Scientist: The target is an LppP/LprE family lipoprotein from an unclassified Nocardia: MTTNPAPVGSGHGLCFDLNSGLANSAIKSLAPTTNGGWNNPFASNDPISAGCDGVLSWMTVESGNIHPYIHILFFTNGTYLGTATSNPYPYTEITGKTTNTVTAQYKWTKANDALCCPSGGPSNVTFTLSGGKVVAKGQFPPSN

The starting nanobody, numbered sequentially along its chain, is: EVQLVESGGGLVQAGGSLRLSCVASGIINSYKRMAWYRQPPGNERDWVATISDDQSNYADSVKGRFTVSRDNAKNTLYLQMNSLEPEDTATYYCWDSFNDIWGQGTLVTVSS

Backbone model:
């Protein structure tokens, strides 16, 4: 279609609309939280006018405590691509994007750290849309 | 280390308005998540609003009355509070969620 309809999940001039059914479905697919569900969504804002092919869109949601656990969810062209990590992490922040990449920073507590004061990281992780998949480069928080 | 300083609190009559400011000593990039919390006298801190880029989310109790915004050139976060009610009386704090850094707070008192 040369005057293409907007992609599924798009809206408000954006390739990915956090208020879309696609966004809501993705949030509902996440494992339940212990403290009030997944809230406080934020998303990338790539405009439809620049084209949506090859765009890696993101959404973050959090469990609502002082050190919220954060999931990063990825989308392209109406398709949900899954989360950045199987488990959510605290101390997580989106730091930038290009058309097909998203960057994030992670910190983590080490043994004997106070919650205010994680000494692990910061670690930069780059997510790249490649072959319809998200490929991550960088160190995630250790699982111990 | 980033430091946050709130200002703009004071005494206001119910139905009135106030604008709070939070000046950050560090750079606020467009994606940085910043929040306002409030602590009523004798109670725990309650979430008020969060902003990232040009998107904002609000607690139900303030939706439609409060607006969070920021000026990245000034490294400043704002909270515009309209239609104030006595239950809005609290110390208001700004918060950098990633660094877990709080300001010292600014007191808002709403009289009936």
């Amino acid at each position: 279609m040369t005057t293409n309809p907007a992609p599924v999940g798009s809206g408000h001039g954006l390739c990915f609309d956090l208020n879309s059914g696609l966004a809501n479905s993705a949030i509902k697919s996440l494992a339940p939280t212990t403290n009030g569900g997944w809230n406080n969504p934020f998303a990338s804002n790539d405009p439809i006018s620049a084209g949506c092919d090859g765009v890696l869109s993101w959404m973050t949601v959090e469990s609502g405590n002082i050190h919220p656990y954060i999931h990063i969810l990825f989308f392209t062209n109406g398709t949900y691509l899954g989360t950045a990590t199987s488990n959510p992490y605290p101390y997580t922040e989106i730091t930038g994007k290009t058309t097909n990449t998203v960057t994030a920073q992670y910190k983590w507590t080490k043994a004997n750290d106070a919650l205010c004061c994680p000494s692990g990281g910061p670690s930069n992780v780059t997510f790249t849309l490649s072959g319809g998949k998200v490929v991550a480069k960088g160190q995630f928080p250790p699982s111990n | 280390e980033v430091q946050l300083v709130e200002s703009g609190g004071g005494l206001v009559q119910a139905g009135g308005s106030l604008r709070l400011s939070c000046v950050a000593s560090g750079i606020i990039n467009s994606y940085k998540r910043m929040a306002w919390y409030r602590q009523p006298p004798g109670n725990e801190r309650d979430w008020v609003a969060t902003i990232s880029d040009d998107q904002s989310n609000y607690a139900d109790s303030v939706k439609g009355r409060f607006t969070v915004s920021r000026d990245n050139a000034k490294n400043t976060l704002y909270l515009q509070m309209n239609s104030l009610e006595p239950e809005d009386t609290a110390t208001y704090y700004c918060w950098d969620s990633f660094n877990d850094i709080w300001g010292q707070g600014t007191l808002v008192t709403v009289s009936s």

Colleague: None of these binders has been made or tested, so all structures and binding effects are predictions.

Scientist: How does T50Y, in the binder's CDR2, look for binding?

Colleague: Very poor; predicted binding deteriorates sharply. T50 rests against the target's F42, and the variant cannot be placed reliably. Tyrosine may be too bulky there.

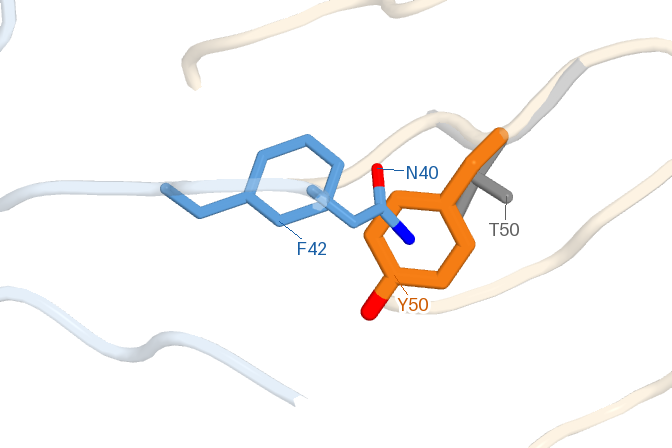
T50Y overlaid on the earlier pose near N40 and F42, with the old side chain gray, the new one orange and target residues blue. In every panel, a dashed line is a polar contact in that particular model; the description keeps to bonds found in a majority of the models.

Scientist: Does the variant with S52G and N57K, both in CDR2, outperform the running best?

Colleague: No, it is predicted to underperform badly. S52 touches the target's F42, while N57 hydrogen-bonds to its N40 and P41 backbone. No dependable pose emerges, and this step cannot separate the substitutions.

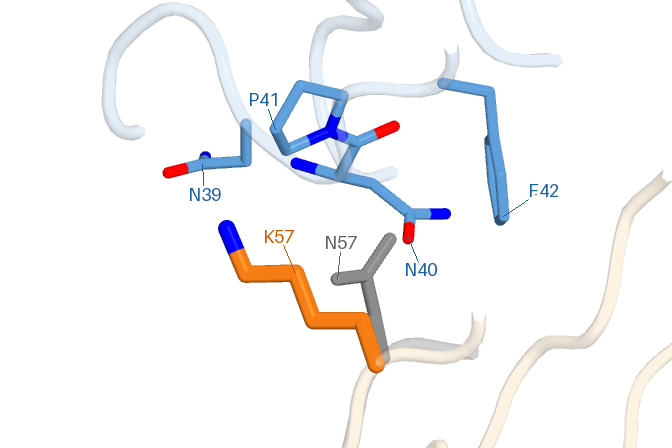
N57K overlaid on the earlier pose, with the target's N39 through F42.

Scientist: Say whether N57K alone hurts or helps binding.

Colleague: It hurts in the model, though less than the pair. Lysine keeps the bond to the target's P41 backbone and lies along P41 and F42, but leaves N40. The binder's Y37 also loses the target's I66. Compact asparagine probably fits this loop better, and S52G apparently added to the earlier damage.

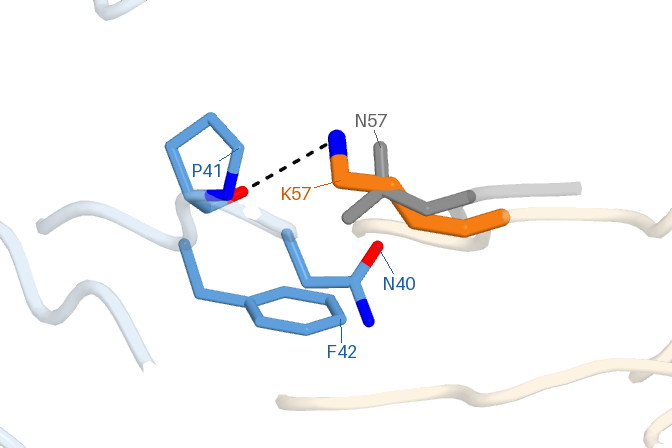
N57K beside the target's N40, P41 and F42.

Scientist: How do K32E in CDR1 and Q55E in CDR2 look together?

Colleague: Very poor; modelled binding falls steeply, with no credible pose. K32 forms a salt bridge with the target's E93, which glutamate would likely repel. Q55 contacts the target's F42 and hydrogen-bonds to its A43 backbone, a bond glutamate may not sustain. Either could be responsible.

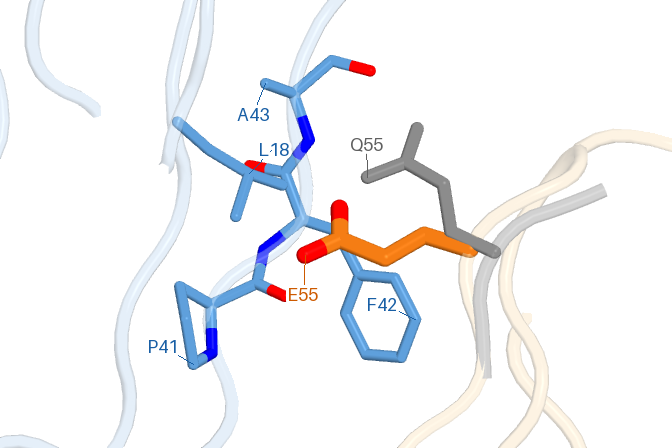
Q55E overlaid on the earlier pose, with the target's L18, P41, F42 and A43.

Scientist: Does N99S, in CDR3, outperform the running best?

Colleague: No, its predicted binding is far weaker. N99 hydrogen-bonds to the target's K107, and shorter serine might not reach. With the variant's placement uncertain, that is only a guess.

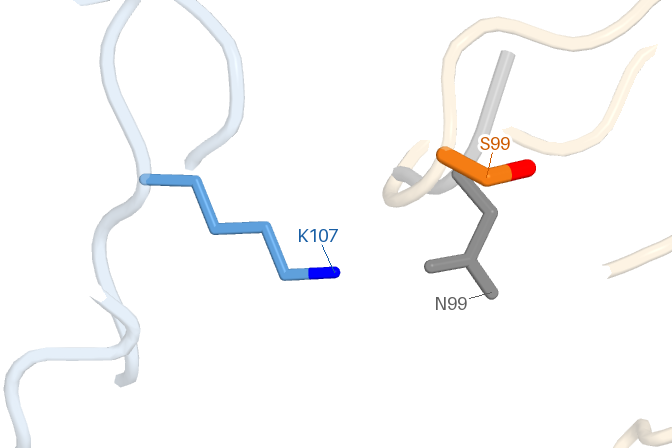
N99S with the target's K107.

Scientist: Say whether K32R with S52G hurts or helps.

Colleague: The pair hurts predicted binding greatly and leaves no trustworthy pose. Arginine retains the positive charge facing the target's E93, while glycine removes the side chain against its F42. Glycine has now appeared in two poor pairs, which makes it suspect without clearing arginine.

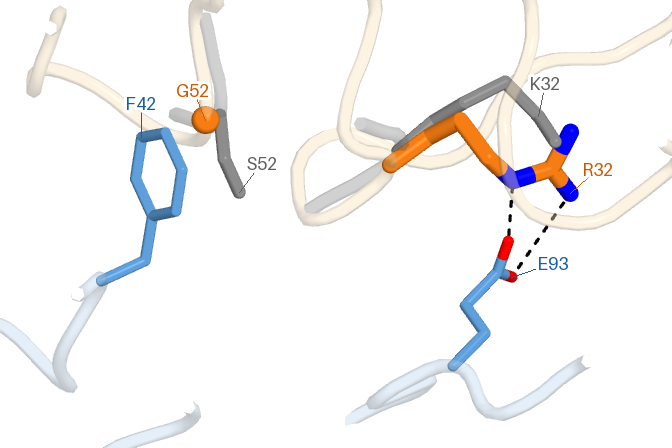
K32R and S52G with the target's F42 and E93.

Scientist: How does S52I look alongside S97A in CDR3?

Colleague: Promising; predicted binding improves, and this becomes the running best. Isoleucine keeps serine's contact with the target's F42, plausibly offering the ring a better hydrophobic partner. Neither serine nor alanine at 97 holds the target steadily. Elsewhere, the binder's Y31 reaches the target's T95, its R33 backbone bonds to E93, and its T50 bonds to N40. Neither substitution can claim the gain alone.

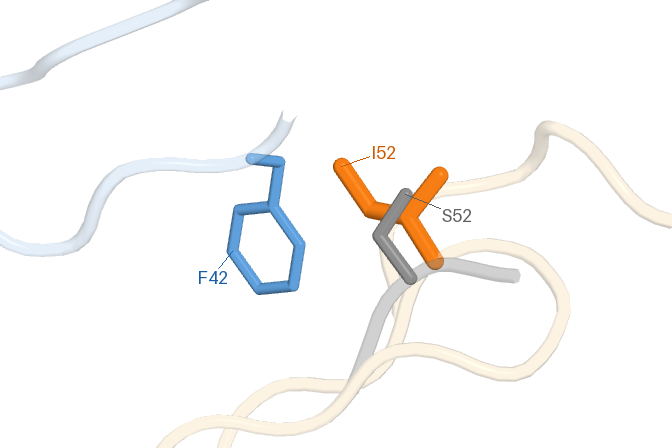
S52I against the target's F42.

Scientist: Does R33K in CDR1, with I51E in CDR2, outperform that design?

Colleague: No, it underperforms in the prediction. Lysine preserves R33's salt bridge to the target's E62 and backbone bond to E93, but drops the hydrogen bond to T60, perhaps for lack of arginine's broad, forked tip. I51 only grazes the target's F42, and glutamate makes no lasting contact. The binder's T50 also loses its bond to N40. The blame could lie with either substitution.

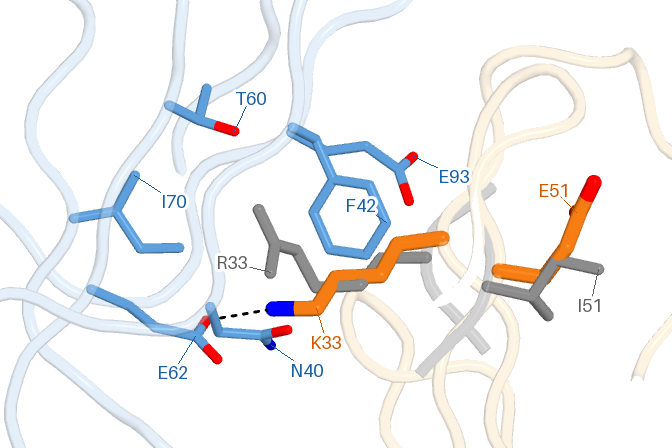
R33K and I51E with the target's N40, F42, T60, E62, I70 and E93.

Scientist: Say whether D100S, in CDR3, hurts or helps.

Colleague: It helps computed binding and joins the running best. Aspartate hydrogen-bonds to the target's H67 and touches C116; serine leaves H67 and bonds to the C116 backbone. The binder's W95 now meets H67 and bonds to the I66 backbone, so the smaller residue may let it settle closer. The binder's K32 also nestles against E93, although its T50 and N57 lose their bonds to N40.

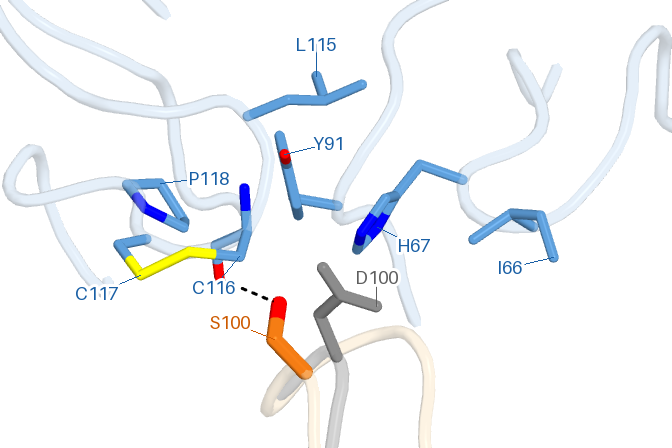
D100S among the target's I66, H67, Y91 and L115 through P118.

Scientist: How do Y31H in CDR1 and F98N in CDR3 look?

Colleague: Very poor; expected binding drops sharply, and the pose is unresolved. Y31 covers the target's W58 and I94 through G96. F98 sits among its Y91 through E93 and Q105 through K107, with a backbone bond to K107. Smaller, more polar residues probably cover these patches poorly, though their separate effects are unknown.

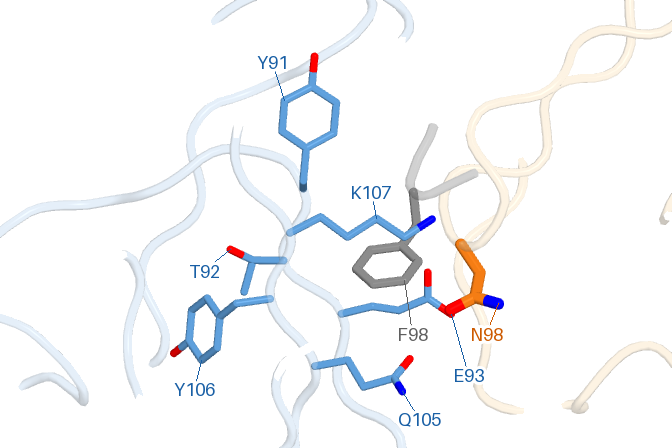
F98N overlaid on the earlier pose, with the target's Y91 through E93 and Q105 through K107.

Scientist: Does N57L outperform the running best?

Colleague: No, it is predicted to bind far less well, with no convincing placement. N57 lies against the target's N40 and F42 and bonds to its P41 backbone. Leucine is similar in size but has no side-chain donor. Lysine kept that bond and cost less in an earlier design, suggesting polarity matters here.

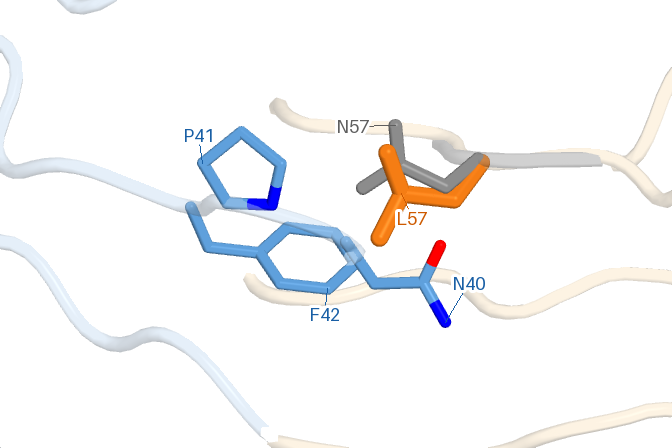
N57L overlaid on the earlier pose, with the target's N40, P41 and F42.

Scientist: Say whether S100N hurts or helps.

Colleague: It hurts a great deal in the model. Asparagine keeps the bond to the target's C116 backbone but leans on H67, as aspartate did. The binder's N57 regains its bond to N40, yet its W95 loses both H67 and the I66 backbone bond. Since asparagine is neutral, size seems a likelier problem than charge.

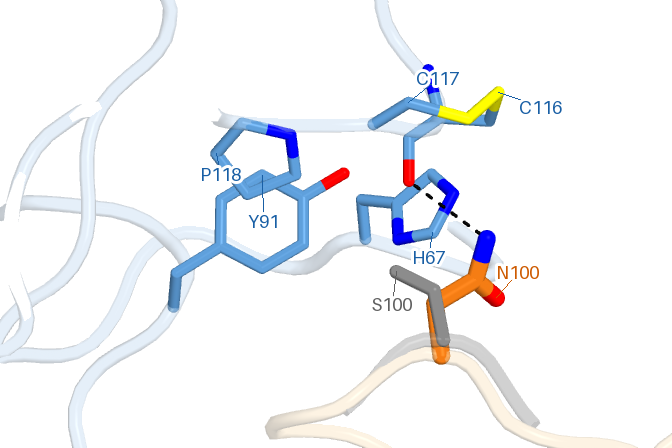
S100N with the target's H67, Y91 and C116 through P118.

Scientist: How does K32H look for binding?

Colleague: Very poor; predicted binding deteriorates heavily. Histidine, shorter and mostly uncharged, loses lysine's hold on the target's E93. The binder's R33 takes up a salt bridge there, and its R45 and F98 find new contacts, but its Y31 leaves W58 and its W95 leaves I66. Lysine may help position the whole interface.

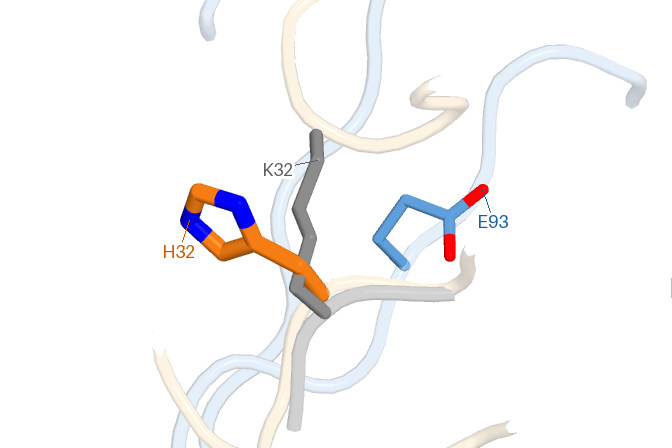
K32H with the target's E93.

Scientist: Does D53G in CDR2, with A97Y, outperform the running best?

Colleague: Yes, it outperforms in predicted binding, and both substitutions carry forward. Glycine gives up D53's hydrogen bond to the target's N45. A97 merely brushes the target's I66, H67 and Y91, whereas tyrosine lies against I66 and P68, plausibly filling spare room, though it is not tried alone. The binder's R33 regains its bond to T60, and its F98 reaches P122.

Meanwhile, the binder's Y31 leaves W58, and its N99 and S100 lose their bonds to K107 and C116. Those bonds seem dispensable here, so the contacts do not fully explain the N99S result.

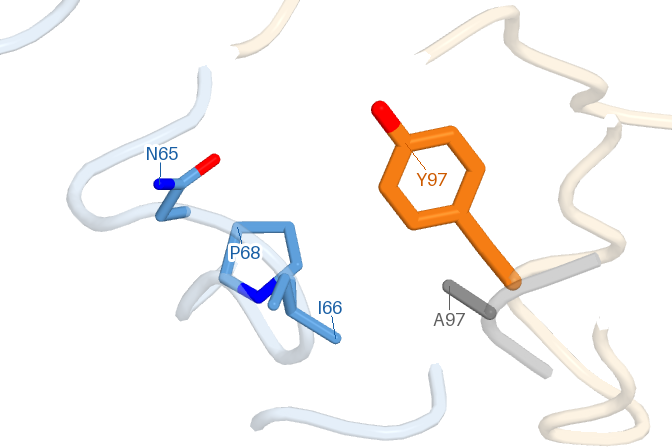
A97Y with the target's N65, I66 and P68.

Scientist: Say whether Y31K with T50V hurts or helps.

Colleague: Together they hurt predicted binding severely, leaving the pose in doubt. Y31 spans the target's I94 through K97, so lysine removes a ring and brings like charges together. Valine matches T50's shape beside the target's F42 but lacks its hydroxyl. Neither effect is isolated.

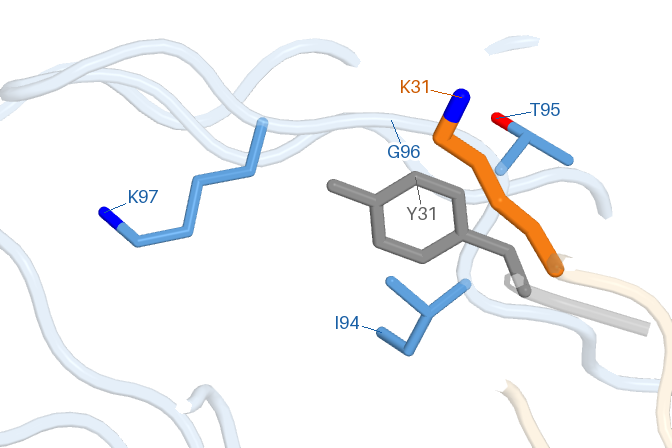
Y31K with the target's I94 through K97.

Scientist: Which design is best overall?

Colleague: The one carrying S52I, D53G, S97Y and D100S. It is predicted to bind far better than the start, with a confidently modelled interface.

Its sequence is: EVQLVESGGGLVQAGGSLRLSCVASGIINSYKRMAWYRQPPGNERDWVATIIGDQSNYADSVKGRFTVSRDNAKNTLYLQMNSLEPEDTATYYCWDYFNSIWGQGTLVTVSS

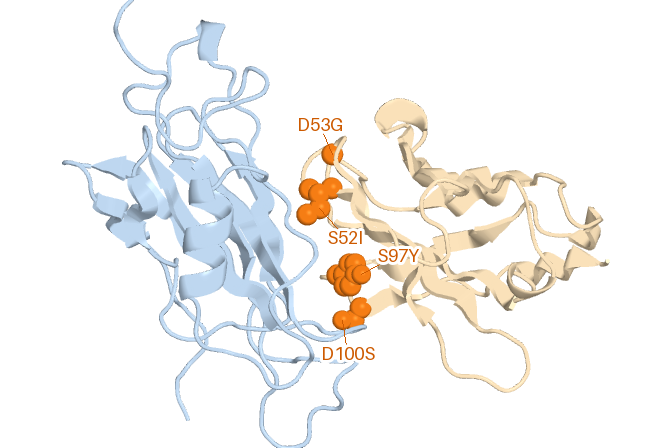
The final complex, with the target pale blue, the binder pale orange and side chains that differ from the start as orange spheres.

Scientist: What does this target want from a binder?

Colleague: The predictions favor aromatic cover: the binder's Y31 over the target's I94 through K97, F98 between Y91 and K107, and W95 and Y97 at I66, supported by framework Y37 and W102. The target's acidic E93 and E62 suit the binder's positive K32 and R33. Around the target's F42, they favor small T50 and hydrophobic I52, with Q55 and N57 bonding to the nearby backbone. Binder position 100 does best with small serine, and 99 with asparagine.

They disfavor tyrosine at 50, histidine at 32, lysine or leucine at 57, serine at 99, and aspartate or asparagine at 100. Glycine at 52 and losing the rings at 31 or 98 also look risky, though that evidence comes only from paired substitutions.